Fitting a nanobody to a Cronobacter NadR/Ttd14 protein

A tryptophan sits on a loop of this Cronobacter NadR/Ttd14 AAA domain-containing protein, beside a proline and near a helix bearing methionine and arginines. That patch is part of the site our nanobody is modelled against. Every structure and outcome here is a computer prediction, untested by experiment.

The target, possibly one domain of the full protein: MTSTARKIVITGGPGGGKSTLLHILARAGWNTSPETGRAIIQEQMRTGGVALPWEDKAAFAALMFSREKHAWHAADAIDNVVFFDRGIPDIVGYLTLCELSVPEALHQAAMRLRYASTVFIAPPWEAIFTQDAERRQTFDEAVRTFEVMKRVYTRYGYQLAELPFTTPQARADWILAQTALIRPRQ

The starting nanobody: QVQLVESGGGLVQAGGSLRLSCGASGTTLEDYTVGWYRQASGKQRELVASILDEDAINYADSVKGRFTISRDNAKNTVYLQMNSLKPEDTAVYYCKADLESFATVYTYWGQGTQVTVSS

A model of the two together, with the target as the first chain:
Amino acid sequence: MTSTARKIVITGGPGGGKSTLLHILARAGWNTSPETGRAIIQEQMRTGGVALPWEDKAAFAALMFSREKHAWHAADAIDNVVFFDRGIPDIVGYLTLCELSVPEALHQAAMRLRYASTVFIAPPWEAIFTQDAERRQTFDEAVRTFEVMKRVYTRYGYQLAELPFTTPQARADWILAQTALIRPRQ
Amino acid sequence: QVQLVESGGGLVQAGGSLRLSCGASGTTLEDYTVGWYRQASGKQRELVASILDEDAINYADSVKGRFTISRDNAKNTVYLQMNSLKPEDTAVYYCKADLESFATVYTYWGQGTQVTVSS
Repeated sequence: MTSTARKIVITGGPGGGKSTLLHILARAGWNTSPETGRAIIQEQMRTGGVALPWEDKAAFAALMFSREKHAWHAADAIDNVVFFDRGIPDIVGYLTLCELSVPEALHQAAMRLRYASTVFIAPPWEAIFTQDAERRQTFDEAVRTFEVMKRVYTRYGYQLAELPFTTPQARADWILAQTALIRPRQ
Repeated sequence: QVQLVESGGGLVQAGGSLRLSCGASGTTLEDYTVGWYRQASGKQRELVASILDEDAINYADSVKGRFTISRDNAKNTVYLQMNSLKPEDTAVYYCKADLESFATVYTYWGQGTQVTVSS
């Protein structure tokens, strides 16, 4: 399996079960690369920085890009699969959703720093969205995010595989089957 | 519907202390970044303190060492402990909660509570 084929992206809108799925894969012993946004907010708060999504969305996206590039290179050194909770193209999607321009450096990175050709996407799923009621996003925003991510990843030449509407464990088993992987033993 | 309600304001002599509370209904504050802002008469609203978690806290220079922000998730409440109060701290104090959900930001403000520090 090539280094590129070992970097597997899971994307989608909020409320579709993506974080639960990533958590299950991590508990099963798979390497994961976390979503960067909350960690950036924590760091900016500690340092008095202004790259917060309610203050400067473009600066926030630039920090997400910097961290995601680092995560991509770090995964390149891992001689096993890494499941990414979003990828570099998600940052293009973020800026698109914010109606902000996409910097040329970000576009070039999305073209050059490649992930596995099949990208998994969590479709909006109204039933589990309402069970996750502590999220304060409307379902329509989740649908819009899903559609934008689909369009962005397709533009960069990826094939999208929608996660089935099933239990989180069955979703994890399904991804592993689609990628012909064997669960790590502890 | 989300509501933030401030309490604990009042009149206090210089050098005294007050504890402000920001309680929420219609949401849980645990994932929010919560900030205290103040607006003195004739001045712009300014950040006093903000908290995401115990490791992500910010203070304005003018209050460092005197004010402490804290969060009690079990009570769904954020506190501002204000010690060594000065007349310059006199203002209406507002609670603000921000939540980011990828590209969407949700922001709520309280109605404010008056703090008056007499000389």

Numbering runs sequentially along each chain rather than following an antibody scheme. At the start, the nanobody's CDR2 lies along the target helix carrying R38, Q42, M45 and R46, while CDR3 stretches from the target's P53 and W54 to its Y94 and M149. Each trial alters the nanobody and is compared with the running best.

Trial 1 is I51L+A103R+T104E. I51 grazes the target's M45, A103 rests on its Y94 and L97, and T104 lies against its E141. Predicted binding is far weaker, with no reliable pose. Arginine may be awkward on a hydrophobic patch, and glutamate may repel E141.

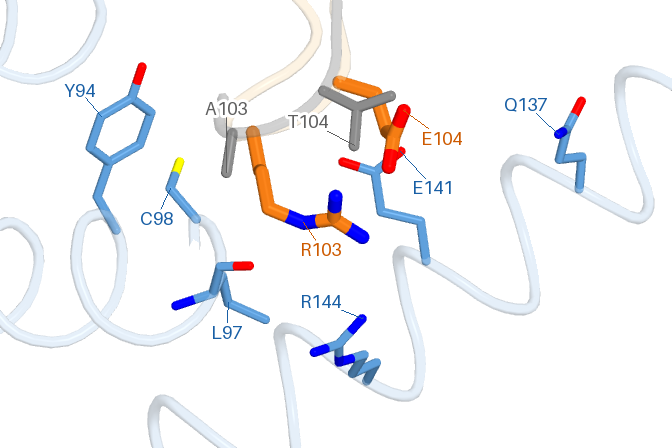
A103R and T104E near the target's Y94, L97 and E141, with old side chains gray, new ones orange and target residues blue. Here and below, any dashes link polar atoms that lie close in one sampled model; the text goes by what most predictions agree on, which may be fewer bonds.

Trial 2, G26D+S50F+L52Q, replaces a glycine with no lasting contact, a serine brushing the target's M45, and a leucine lying on its R38 and Q42. Predicted affinity falls sharply, and the model cannot place the nanobody with confidence. Phenylalanine could crowd the interface, or glutamine could spoil the leucine's nonpolar fit.

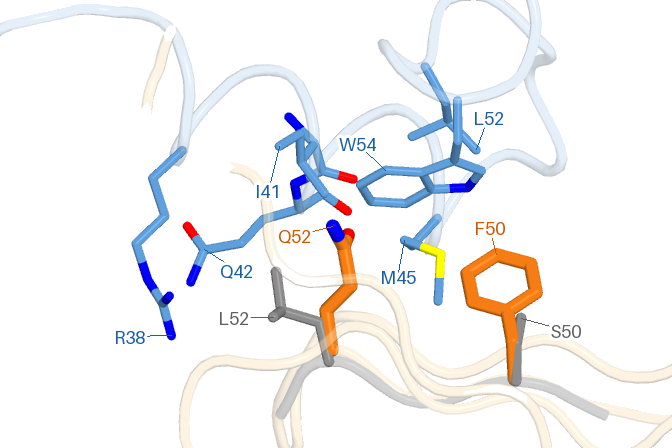
L52Q and S50F, laid onto the earlier pose, with the target's R38, Q42 and M45.

Trial 3 combines T33M+A56Y+E100F. T33 touches the target's M45 and W54, A56 its Q42 and M45, and E100 its P53. The variant is predicted to bind much more weakly. Its pose is uncertain, and with all three side chains growing, crowding is plausible but cannot be pinned on one.

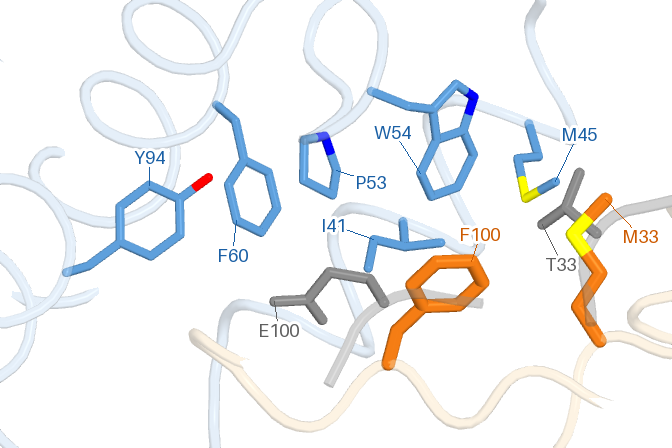
E100F and T33M among the target's M45, P53, W54 and F60.

In trial 4, L52V+Y106T, the leucine on the target's R38 and Q42 changes along with a tyrosine that skims its Q137, T138 and E141. The result is far inferior by the score. V52 keeps Q42 but loses R38, and T106 only grazes the target's E134. Both may be too short to cover the same surface.

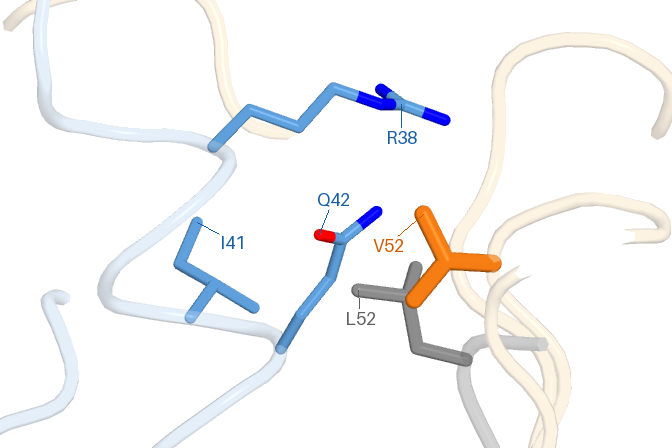
L52V beside the target's R38, I41 and Q42.

Trial 5 is L99F+Y106E, changing that lightly touching tyrosine and a leucine with no regular partner. Predicted affinity falls. F99 settles on the target's R136, which E106 hardly reaches, and the nanobody's T104 loses the target's E141. An acid so near E141 may be unwelcome.

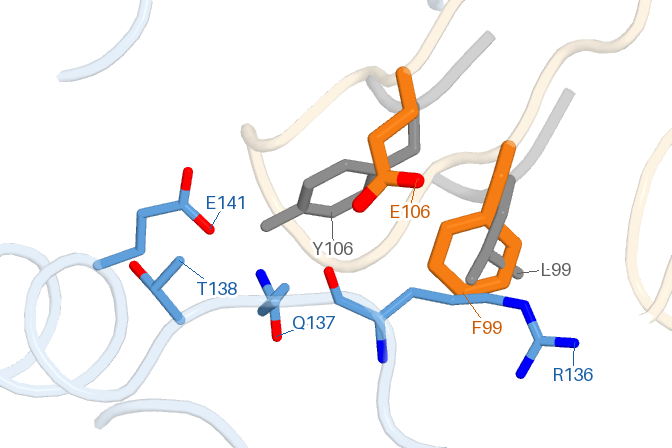
Y106E and L99F near the target's R136, Q137 and E141.

Trial 6, L52N+Y106M, again involves the leucine on the target's R38 and Q42 and the tyrosine near its Q137. Predicted binding is much weaker, and no dependable pose emerges. Asparagine is probably a poor substitute for leucine's greasy surface, though the methionine could also be responsible.

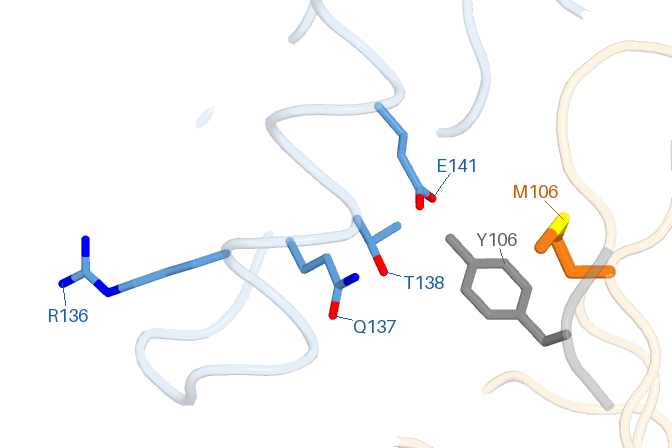
Y106M with the target's Q137, T138 and E141.

Trial 7 makes T28S+A103P. T28 has no lasting contact, while A103 sits on the target's Y94 and L97. This design is predicted to bind more tightly and becomes the running best. S28 stays free, and P103 adds the target's T145 to alanine's contacts. Next door, the nanobody's F102 trades the target's L97 and T145 for M64. Proline may stiffen CDR3 in a useful shape, though it is not tested alone.

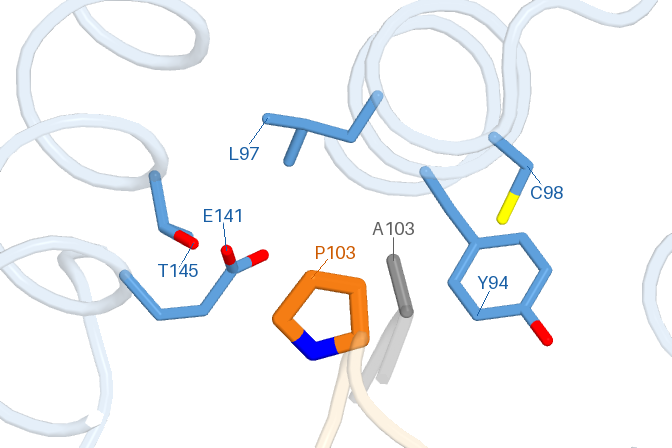
A103P against the target's Y94, L97 and T145.

Trial 8 is T33V+D53S+T104H. T33 lies on the target's M45 and W54. In the running best, D53 forms a salt bridge with the target's R38 and a hydrogen bond with Q42, and T104 hydrogen-bonds to its E141. Predicted affinity drops. The pose shifts: V33 keeps its partners, S53 has none, and H104 meets the target's K57. Losing those polar links probably outweighs new backbone bonds from the nanobody's N-terminus.

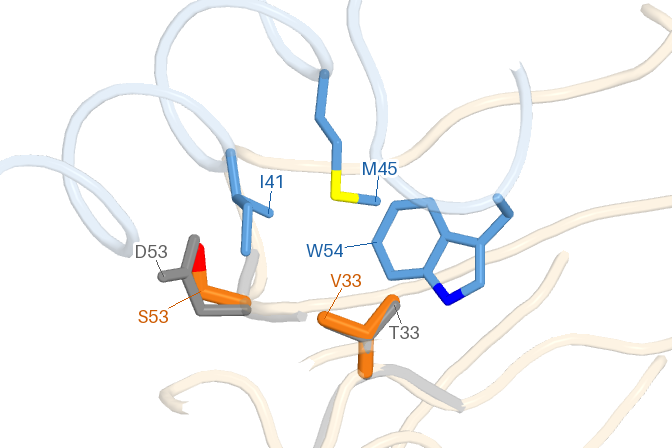
T33V and D53S, with the old binder laid onto the new pose, near the target's I41, M45 and W54.

Trial 9, T33V+D53E+S101R, revisits the threonine on the target's M45 and W54 and the aspartate bonded to its R38 and Q42, along with a serine grazing its P14. Predicted binding is stronger, and all three changes are carried forward. V33 offers the same partners a fully nonpolar surface. E53 holds Q42 without the R38 bridge, while the nanobody's D55 gains a salt bridge to the target's R46. Keeping an acid at 53 may help beside this arginine-rich helix. R101 lands near the target's like-charged R135, so its contacts do not explain the gain.

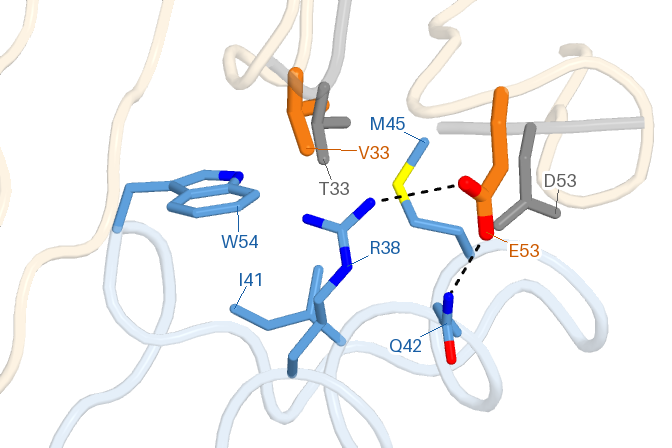
T33V and D53E along the target's R38, Q42, M45 and W54.

Trial 10 tries L52F+P103L. L52 now rests on the target's Q42 and M45, and P103 on its Y94, L97 and T145. Predicted affinity falls steeply. F52 adds the target's R38 and I41, but L103 loses T145, and the nanobody's F102 slips off the target's M64 and D90. Extra bulk or the loss of proline's rigidity may unseat CDR3.

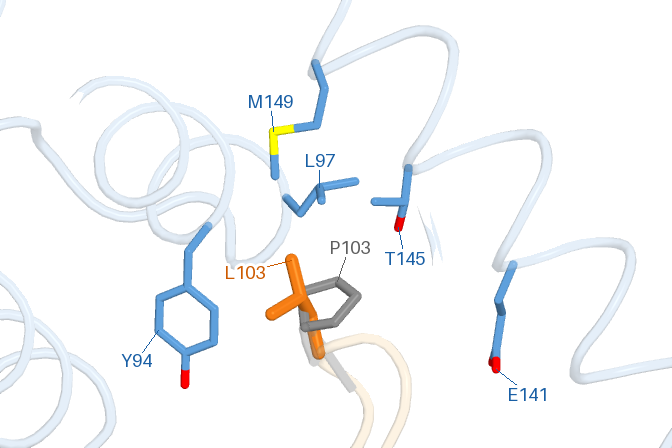
P103L near the target's Y94, L97 and T145.

Trial 11, L52N+E53P, swaps the leucine on the target's Q42 and M45 and the glutamate hydrogen-bonded to Q42. The variant is predicted to bind far more weakly, with no trustworthy pose. Proline cannot make that side-chain bond and may distort CDR2, while asparagine gives up nonpolar surface.

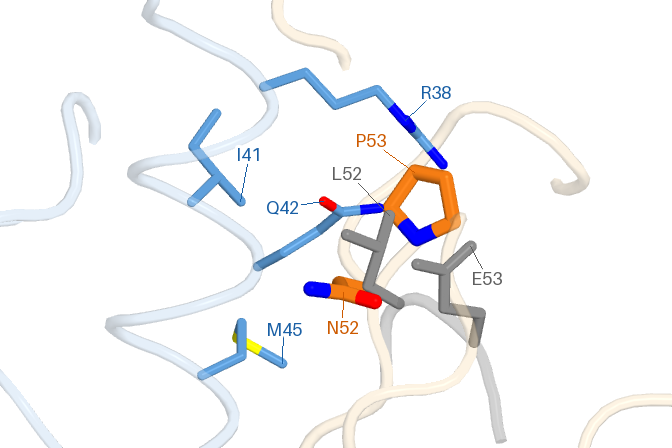
L52N and E53P, laid onto the earlier pose, beside the target's R38, Q42 and M45.

Trial 12 is S28N alone, at a CDR1 position with no lasting contact. Predicted affinity is essentially unchanged, so serine stays. N28 touches and hydrogen-bonds to the target's E134, but such a peripheral bond may be worth little more than the bonds to water it replaces.

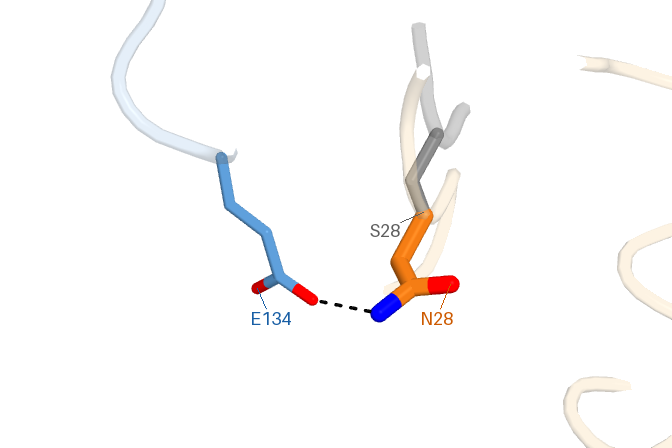
S28N and the target's E134.

Trial 13 makes F102W, where phenylalanine nestles among the target's M64, R86, D90, Y94 and M149. Predicted binding is about the same, and phenylalanine remains. W102 keeps those partners and adds the target's T145, while the nanobody's E100 loses the target's I41. The pocket seems to accept either aromatic.

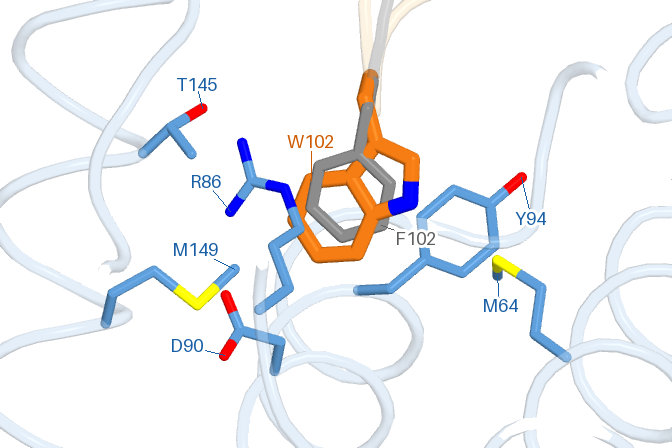
F102W among the target's M64, R86, D90, Y94, T145 and M149.

Trial 14 is E100W, replacing a glutamate that leans on the target's I41 and P53. Predicted affinity rises, making this the running best. W100 keeps both contacts and reaches the target's G37, F60, M64 and Y94. A broad ring likely suits this largely hydrophobic hollow better than a charge does, even though the nanobody's T104 loses its bond to the target's E141. Phenylalanine here in trial 3 came with other changes, so it says little against aromatics.

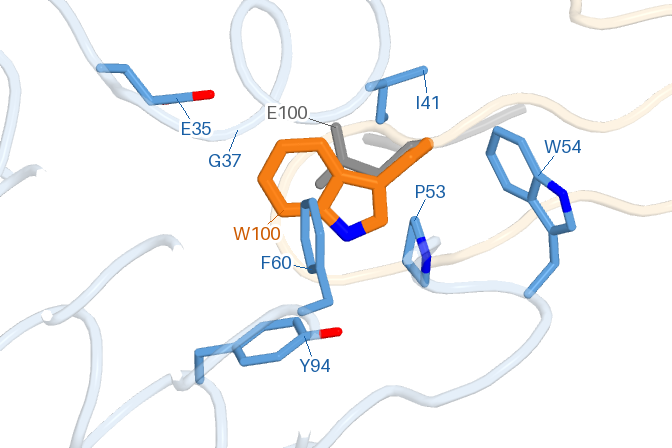
E100W with the target's G37, I41, P53, F60 and Y94.

Trial 15 pairs D55E+F102I. D55 is salt-bridged to the target's R46, while F102 contacts its R86, D90, Y94, T145 and M149 and makes a backbone hydrogen bond to Q137. The design is far inferior by the score. E55 has no steady partner, and I102 leaves the pocket for the target's P14 and E141. Isoleucine probably cannot fill the space as a ring does, though the lost bridge may also count.

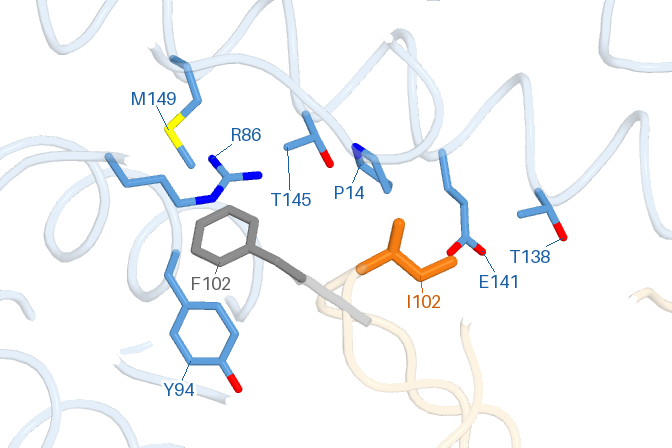
F102I with the target's P14, R86, Y94, E141 and M149.

Trial 16 is S50T+D55E+V105P. S50 brushes the target's M45, D55 bridges to its R46, and V105 lies on its P53 and W54. Predicted binding is weaker. T50 sits more firmly on M45 and P105 adds the target's K57, but E55 scarcely reaches R46. The bridge vanishes in both D55E trials, suggesting that aspartate's length fits better.

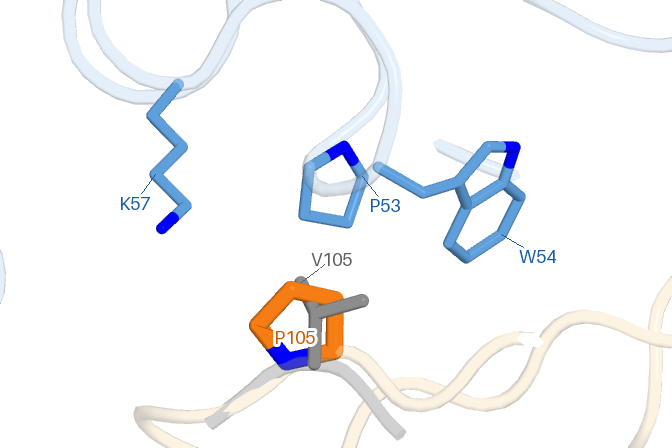
V105P beside the target's P53, W54 and K57.

The best design overall comes from trial 14 and carries T28S+T33V+D53E+E100W+S101R+A103P. It is predicted to bind far more tightly than the start, with a confidently modelled interface.

Its sequence: QVQLVESGGGLVQAGGSLRLSCGASGTSLEDYVVGWYRQASGKQRELVASILEEDAINYADSVKGRFTISRDNAKNTVYLQMNSLKPEDTAVYYCKADLWRFPTVYTYWGQGTQVTVSS

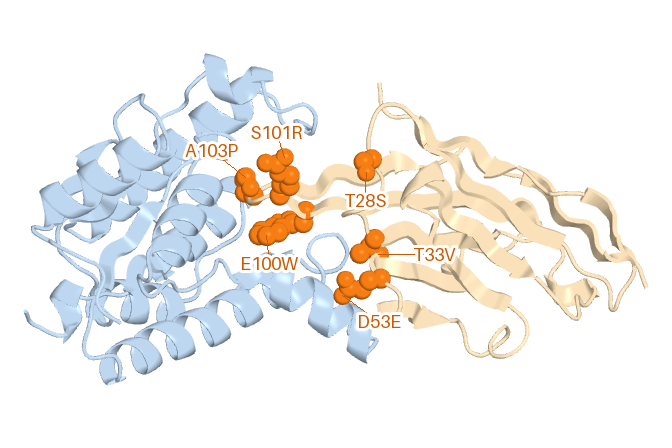
The final complex, with the target pale blue, the nanobody pale orange and side chains that differ from the start as orange spheres.

Against this target, the predictions favor a CDR3 with two aromatic anchors: tryptophan at 100 in the hollow around the target's I41, F60 and M64, and phenylalanine or tryptophan at 102 between its R86, Y94 and M149. E100W is the only gain traced to a single change. A compact residue at 103, preferably proline, suits the target's Y94 and L97, and valines at 33 and 105 cover its W54.

Along the target's arginine-bearing helix, the predictions favor leucine at 52 on Q42 and M45, flanked by acids. In the final model, the nanobody's D31 pairs with the target's R38, while E53 and D55 pair with R46. Tyrosine is worth keeping at 106, where it ends up against the target's R136 and Q137 and hydrogen-bonded to E141.

The predictions discourage replacing L52 or Y106, removing the acid at 53, lengthening D55, dropping the ring at 102 and putting long side chains at 103. Each of those warnings comes from combined changes, so none isolates a single cause.